User: The target is an NTF2-related export protein from Chytridiomycetes, possibly just one domain of it, and the starting design is a 78-residue minibinder.

Target: MGDVAQLIDVTSRAAENFVATYYKMFDRQRHVLPQMYKDTSAIVWNGNALSGVEQYQQFCLKLPVTDHDVQSVDGQPVVPPGTTDPTRSQILVTVTGNVRYGDERDVKPFQQTFVLCPDPDPSRKGTYFVGSDIFRFI

Starting design: MDLETYRRMRRALEEFLNEEDFEEFVREVLEDGNYSLSEKILLIAIYQSAQVAIRAAIRELDEEFERSRRRRRRRRRR

In silico complex, binder last:
Amino acid sequence: MGDVAQLIDVTSRAAENFVATYYKMFDRQRHVLPQMYKDTSAIVWNGNALSGVEQYQQFCLKLPVTDHDVQSVDGQPVVPPGTTDPTRSQILVTVTGNVRYGDERDVKPFQQTFVLCPDPDPSRKGTYFVGSDIFRFI
Amino acid sequence: MDLETYRRMRRALEEFLNEEDFEEFVREVLEDGNYSLSEKILLIAIYQSAQVAIRAAIRELDEEFERSRRRRRRRRRR
């Protein structure tokens, strides 16, 4: 397996792990998710910008109980020019699936895109945060 | 926040943290001969990010409860 293919494979596995945990958290312990965001995070929900962690948190609390069913996950490294170190890259994660709200019978198909960034906070060294999050019903 | 609510919420977060068996995941990644050390660090870092978020939520819950307890003490009639 070549270097590019191996990096893509590792990044895809990382993306799958993130997505599995993210939606489990969203559906079961949603109040935790703001801890994965920063005030600098770019958050867009169906074309509506959410500014800062507090606004994201209030948005999440207003949603009914959710049940996410993920159908596809794609991960891709976003590497700064001049580096091949995967621990320094950002990760572009794209997701498709269906979400059901509350007791509604119908599911809503969705797409969500994340950019995961290495966390500069010394107390969180070696972890990632959500730098960009774009959600849309399709 | 009263003590019963605090205990219930804290237990739920601890149970969620335990379901994400971090030590087993790390062992499996380190034993995989197909990945370089840098790649293993990436996989572990992504998984660890959720763990750190949950632990941070627990710390905030503990702090909220402590603030609530201090307010109740200050309002006692003595």
């Amino acid at each position: 397996m070549g270097d590019v293919a191996q990096l893509i494979d590792v990044t895809s596995r990382a993306a799958e792990n993130f997505v599995a945990t993210y939606y489990k958290m969203f559906d079961r312990q949603r109040h935790v998710l703001p801890q994965m965001y920063k005030d600098t995070s770019a958050i867009v929900w169906n074309g509506n910008a959410l500014s800062g962690v507090e606004q994201y948190q209030q948005f999440c609390l207003k949603l009914p109980v959710t049940d996410h069913d993920v159908q596809s996950v794609d991960g891709q490294p976003v590497v700064p020019p001049g580096t091949t170190d995967p621990t320094r890259s950002q990760i572009l994660v794209t997701v498709t699936g269906n979400v059901r709200y509350g007791d509604e019978r119908d599911v809503k198909p969705f797409q969500q895109t994340f950019v995961l960034c290495p966390d500069p906070d010394p107390s969180r060294k070696g972890t990632y945060f959500v730098g960009s999050d774009i959600f849309r019903f399709i | 926040m009263d003590l019963e609510t605090y205990r219930r919420m804290r237990r739920a977060l601890e149970e969620f943290l335990n379901e994400e068996d971090f030590e087993e995941f790390v062992r499996e990644v380190l034993e995989d001969g197909n990945y370089s050390l840098s790649e293993k660090i990436l996989l572990i870092a992504i998984y660890q990010s959720a763990q750190v978020a949950i632990r941070a939520a627990i710390r905030e819950l503990d702090e909220e409860f402590e603030r609530s307890r201090r307010r109740r003490r200050r309002r006692r009639r003595r």

How does the binder sit?

Expert: Its third helix runs along the target, with L42, L43 and I46 against a largely hydrophobic patch formed by the target's V10, A14, F18, I91 and Y128. Farther along, that helix reaches the target's V32 and Q35. The binder's first helix lies against the target's K24, M25, R28, Q29 and H31. All structures and outcomes here are model predictions, untested by experiment. Each step is compared with the incumbent, the best design so far.

User: The first step changes the binder's L to N at position 42 and E to D at position 60. L42 packs against the target's V10 and Y128, and E60 hydrogen-bonds to its Q35. Is this favourable for binding?

Expert: No, it is predicted to be strongly unfavourable, and no reliable binding pose emerges. Asparagine puts a polar amide in a greasy patch, while aspartate may be too short to reach Q35. Either could be responsible.

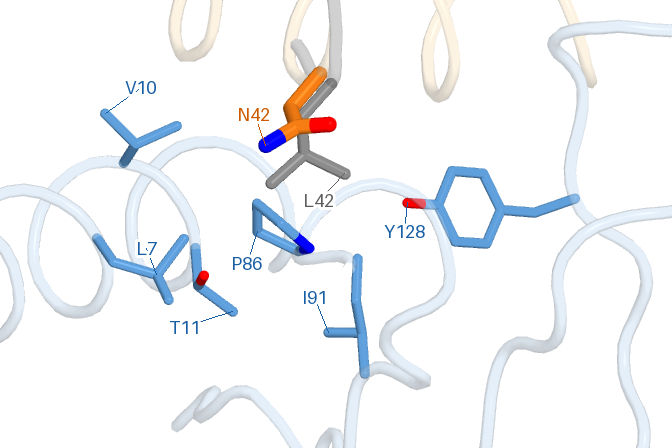
The change of L to N at position 42 near the target's V10 and Y128, with the old side chain gray, the new one orange and target residues blue. These views use one predicted model apiece and draw its polar contacts as dashes; some don't hold up in repeat predictions, and the text doesn't count them.

User: Next are F to Y at position 16 and A to N at position 56. F16 lies against the target's K24, M25, R28 and Q29, and A56 against its Q35. What happens to the thermodynamic favourability of binding?

Expert: The predicted favourability drops sharply, and the binder's placement becomes uncertain. The added hydroxyl may be awkward to bury, or asparagine may crowd Q35, but the pair cannot be separated.

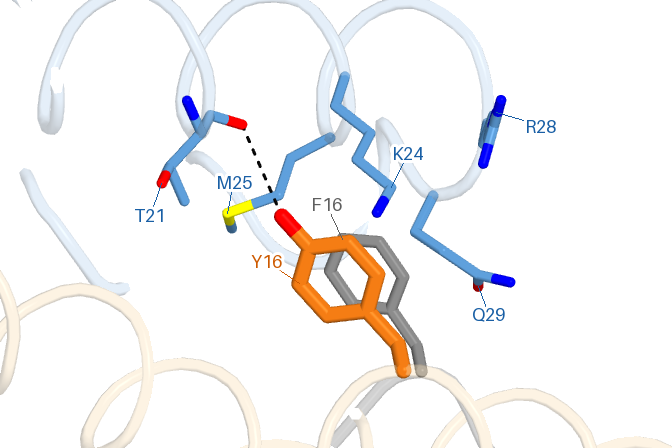
F to Y at position 16, with the target's K24, M25, R28 and Q29.

User: Take S to N at position 49 with A to V at position 57. S49 touches the target's Y128 and hydrogen-bonds to its backbone, while A57 touches the target's V32. Is that affinity-enhancing, affinity-reducing or neutral?

Expert: Strongly affinity-reducing in the prediction, with no trustworthy pose. Both changes enlarge a small residue at the interface, so crowding is plausible, as is loss of the serine's hydrogen bond.

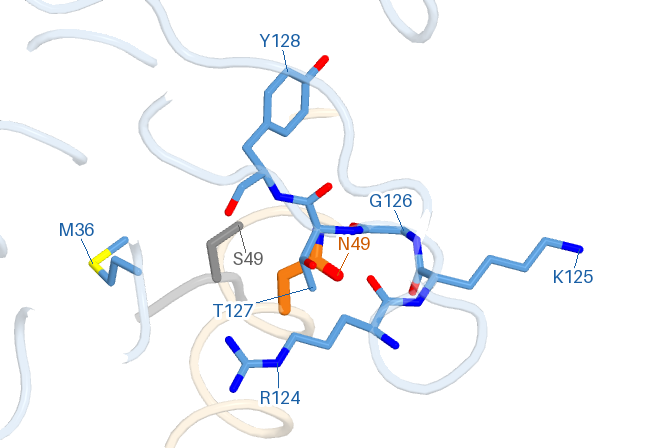
S to N at position 49, laid onto the earlier design's pose beside the target's T127 and Y128.

User: How does binding shift, if at all, with A to T at position 12? The alanine only grazes the target's Q29.

Expert: Predicted binding shifts downward, and the starting design remains the incumbent. Threonine packs against Q29 and the binder's Y47 gains the target's N17, but the binder's Y35 loses the target's R13. The contacts give no clear explanation, though threonine suits a helix less well than alanine does.

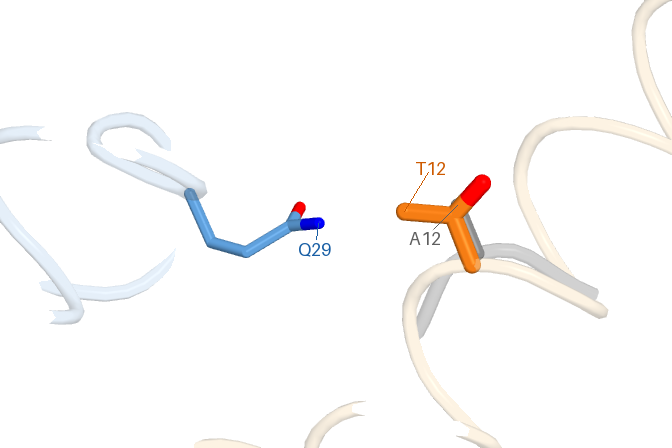
A to T at position 12, beside the target's Q29.

User: E19 forms a salt bridge with the target's R28, and A57 rests on its V32. True or false: E to P at position 19 with A to L at position 57 would cost some binding.

Expert: True, a large loss is predicted, with no dependable arrangement of the complex. Proline removes the charge and tends to disrupt helices, and leucine may be too bulky beside V32.

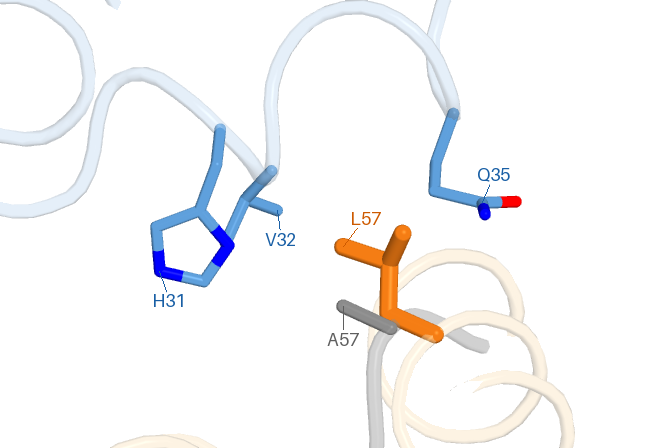
A to L at position 57, laid onto the earlier design's pose near the target's H31, V32 and Q35.

User: Is S to A at position 49 favourable by itself? This is the serine bonded to the backbone of the target's Y128.

Expert: No, it is predicted to be highly unfavourable, and the model cannot place the binder with confidence. Alanine removes only the hydroxyl, so crowding is no explanation. That hydrogen bond probably anchors the helix, which also fits the earlier result with asparagine.

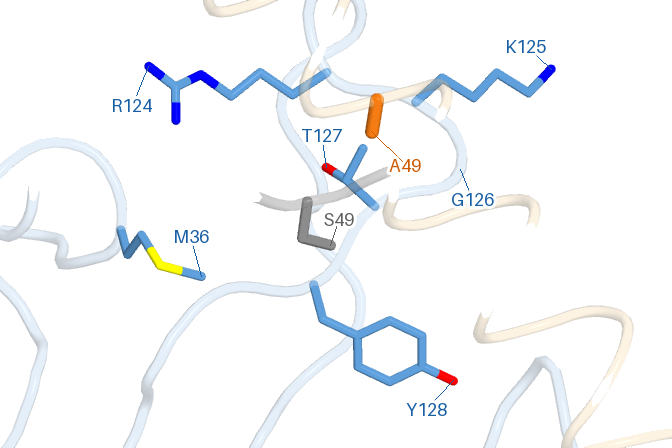
S to A at position 49, laid onto the earlier design's pose next to the target's G126, T127 and Y128.

User: Now S to A at position 38 and A to E at position 56, which touch the target's P86 and Q35 respectively. How is the favourability of binding affected?

Expert: It goes down in the prediction. Both new residues keep those partners and the binder's Y35 gains the target's Q6, but the salt bridge from the binder's E19 to the target's R28 disappears. That distant loss may contribute, although neither change obviously accounts for it.

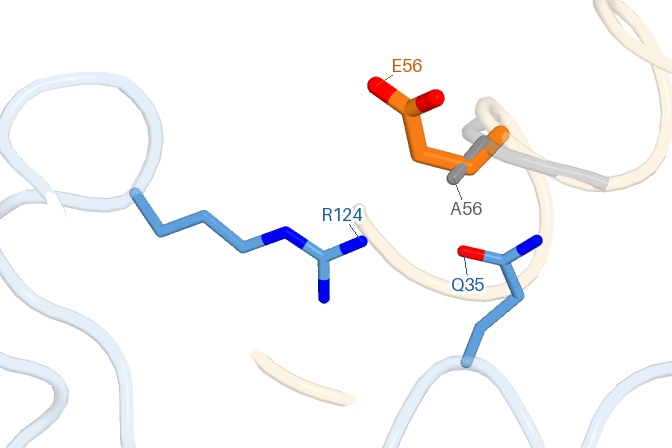
A to E at position 56, with the target's Q35 and R124.

User: How would you categorise A to L at position 45 with E to R at position 60? A45 packs against the target's Y128, and E60 hydrogen-bonds to its Q35.

Expert: As markedly affinity-reducing, by prediction, with no well-defined pose. Leucine may not fit where a methyl group meets the tyrosine, and arginine alters both charge and hydrogen-bonding geometry near Q35.

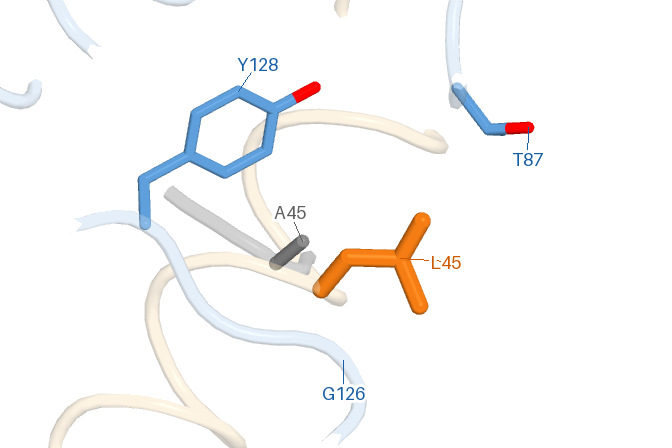
A to L at position 45, laid onto the earlier design's pose among the target's T87, G126 and Y128.

User: Which way does binding move with E to Q at position 19, the salt-bridge partner of the target's R28?

Expert: Downward, according to the model. Glutamine holds no lasting contact with the target. The binder's L13 also loses the target's H31 and its F16 loses R28, although its Y35 gains the target's Q6. Since glutamine is about the size of glutamate, the negative charge probably helps hold the first helix in place.

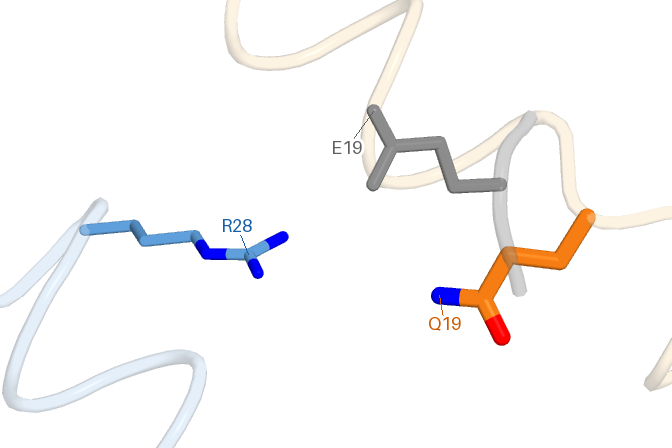
E to Q at position 19, beside the target's R28.

User: L13 touches the target's Q29 and H31, and F16 its K24, M25, R28 and Q29. True or false: L to F at position 13 with F to Y at position 16 would weaken binding.

Expert: True, predicted binding falls steeply and the pose is unresolved. Both residues grow, perhaps beyond the room available. Tyrosine at 16 has now appeared in two poor designs, but never alone, so it is only a suspect.

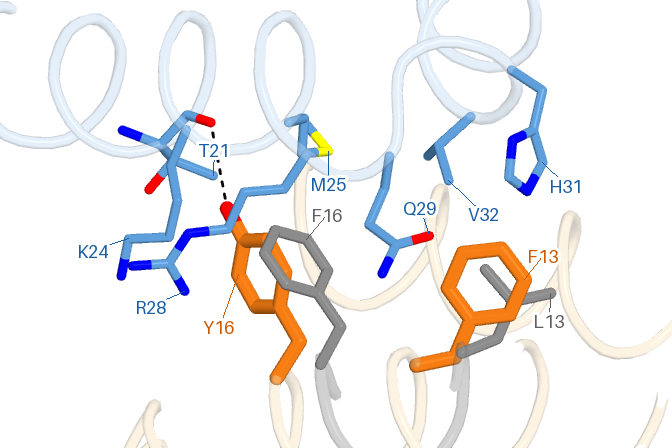
L to F at position 13 and F to Y at position 16, with the target's K24, M25, R28, Q29 and H31.

User: E20 forms a salt bridge with the target's K24. Is E to L at position 20 favourable?

Expert: Yes, it is predicted to be strongly favourable, and this design becomes the incumbent. The salt bridge is gone and leucine only brushes the target's T21, so the contacts do not explain the gain. An exposed salt bridge can be worth little, and leucine may stabilise the helix or ease repulsion among the binder's nearby acidic residues.

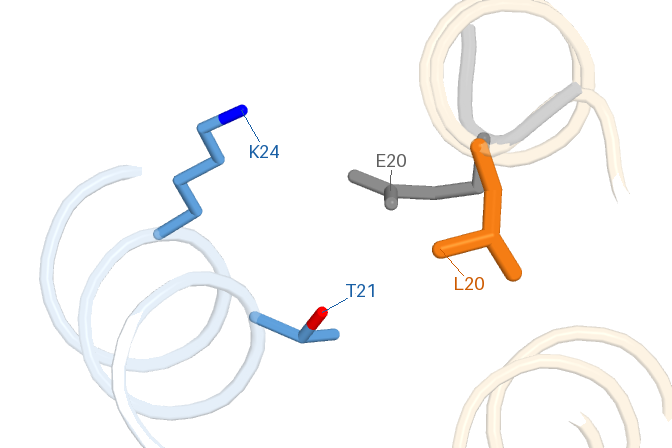
E to L at position 20, near the target's T21 and K24.

User: On that incumbent, A50 touches the target's T21 and I54 its M25. What do A to F at position 50 and I to L at position 54 do to the favourability of binding?

Expert: The predicted favourability goes up, and both changes carry forward. F50 reaches the target's F18, T21, Y22, M25 and M36, while L54 keeps M25 and adds the target's V32. The binder's I46 loses the target's A14 and I91, and its A53 loses the target's Q35. The ring seems to fill a hydrophobic pocket that alanine leaves empty, though leucine may share the credit.

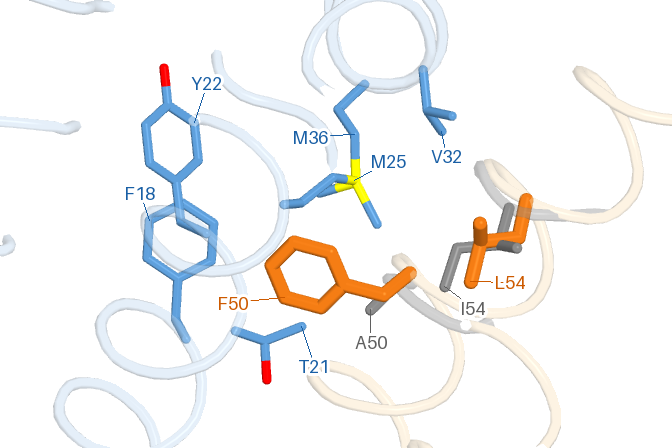
A to F at position 50 and I to L at position 54, with the target's F18, T21, Y22, M25, V32 and M36.

User: Categorise A to L at position 45 with E to I at position 60. The old residues still pack against the target's Y128 and hydrogen-bond to its Q35, respectively.

Expert: The prediction is severely affinity-reducing, without a credible pose. Isoleucine's side chain cannot hydrogen-bond, and leucine may again crowd Y128. Both steps with leucine at 45 also replace E60, so the cause stays ambiguous.

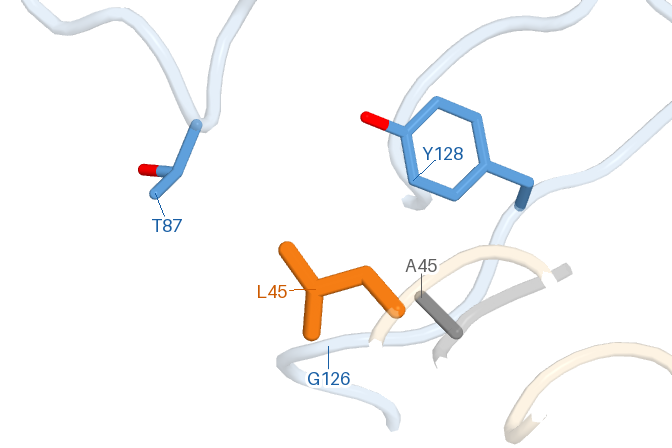
A to L at position 45, with the target's T87, G126 and Y128.

User: How does binding shift with F to L at position 16 and F to Y at position 50? F16 covers the target's K24, M25, R28 and Q29, and F50 sits among its F18, T21, Y22, M25 and M36.

Expert: It is predicted to shift far downward. L16 retains only K24 and Q29. Y50 keeps the pocket contacts and adds hydrogen bonds to the backbone of the target's F18 and Y22, and the binder's S49 gains M36. Those bonds may not repay the cost of burying a hydroxyl, or the lost packing at 16 may dominate.

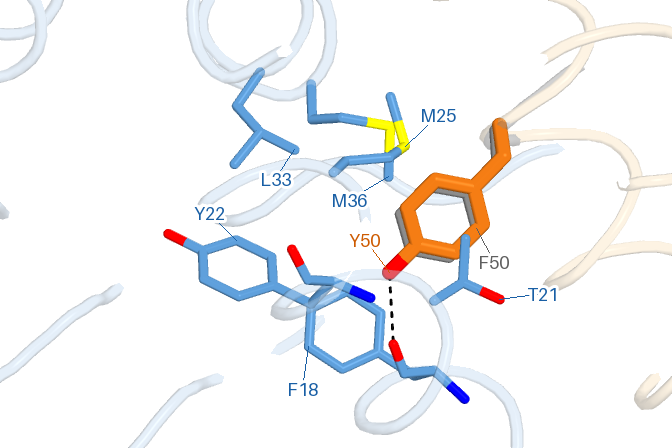
F to Y at position 50, among the target's F18, T21, Y22, M25 and M36.

User: L42 now touches the target's V10, A14 and Y128, and I46 its F18 and Y128. True or false: L to I at position 42 with I to F at position 46 would cost binding.

Expert: True, the model expects a loss. I42 keeps V10 but trades A14 and Y128 for the target's P86, while F46 adds the target's A14, I91 and L116. Elsewhere, the binder's Y47 and S49 gain the target's N17 and M36, but its Y35 and Q48 lose the target's R13 and T127. The bulkier ring or the branched isoleucine may nudge the helix out of its preferred position.

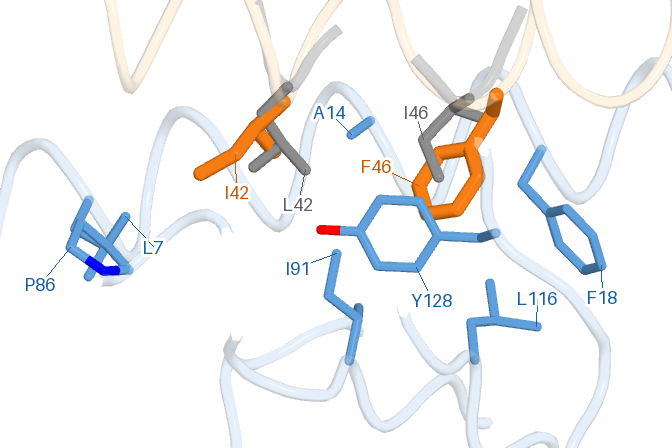
L to I at position 42 and I to F at position 46, with the target's A14, F18, P86, I91, L116 and Y128.

User: Is I to V at position 46 with Q to R at position 48 favourable? I46 touches the target's F18 and Y128, and Q48 its T127.

Expert: Yes, it is predicted to be favourable, and both changes enter the incumbent. V46 keeps F18 and Y128 and adds the target's A14, while R48 still lies against T127. The binder's F16 loses the target's Q29, and its L42 loses Y128. The smaller valine may let the helix settle more snugly, but neither change is isolated.

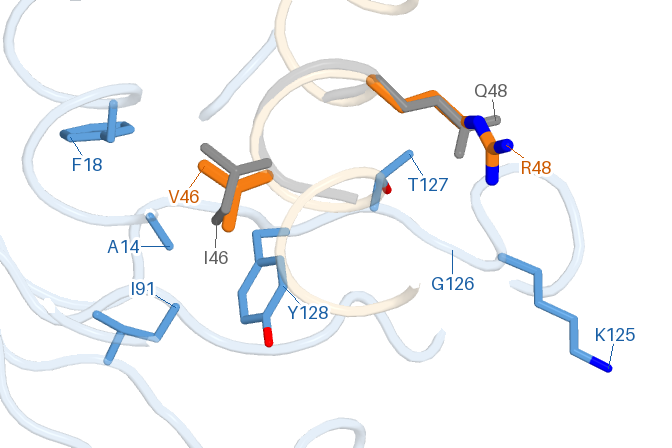
I to V at position 46 and Q to R at position 48, with the target's A14, F18, T127 and Y128.

User: R48 rests against the target's T127. How does R to Y at position 48 affect the favourability of binding?

Expert: It is essentially unaffected in the prediction, so arginine stays. Tyrosine touches T127 too, which suggests that this position does not need a positive charge.

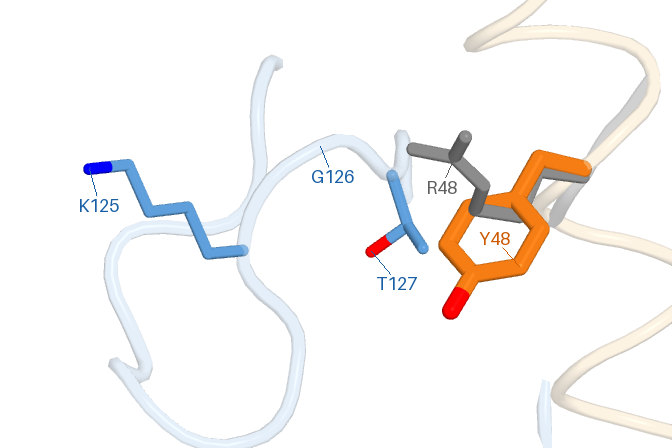
R to Y at position 48, beside the target's K125, G126 and T127.

User: Which design is best overall?

Expert: The one carrying E to L at position 20, I to V at position 46, Q to R at position 48, A to F at position 50 and I to L at position 54. Its predicted binding is far better than the starting design's, with a confidently modelled interface.

Final design: MDLETYRRMRRALEEFLNELDFEEFVREVLEDGNYSLSEKILLIAVYRSFQVALRAAIRELDEEFERSRRRRRRRRRR

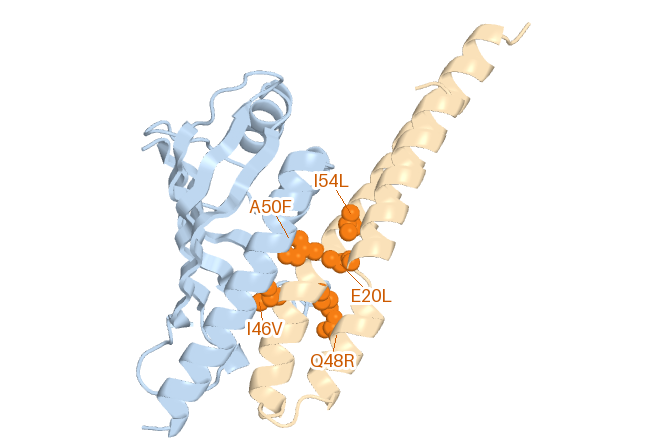
The whole final complex, with the target pale blue, the binder pale orange and side chains that differ from the start as orange spheres.

User: What does this target want from a binder?

Expert: The predictions favour a hydrophobic face on the binder's third helix. Leucines at 42 and 43 and valine at 46 cover the patch around the target's V10, A14 and F18. Phenylalanine at 50 fills the pocket by the target's Y22, M25 and M36, with leucine at 54 alongside. These preferences rest on paired changes or, at 43, on contacts alone.

Single changes give firmer evidence. The predictions favour serine at 49 for the backbone of the target's Y128, glutamate at 19 for its R28, leucine over glutamate at 20, and alanine over threonine at 12. Position 48 takes arginine or tyrosine about equally.

More tentatively, they favour keeping the binder's L13, F16 and E60, and its small alanines at 45, 56 and 57. They argue against a polar residue at 42, a large ring at 46, a hydroxyl on the ring at 50 and proline at 19, and against adding contacts without regard to fit.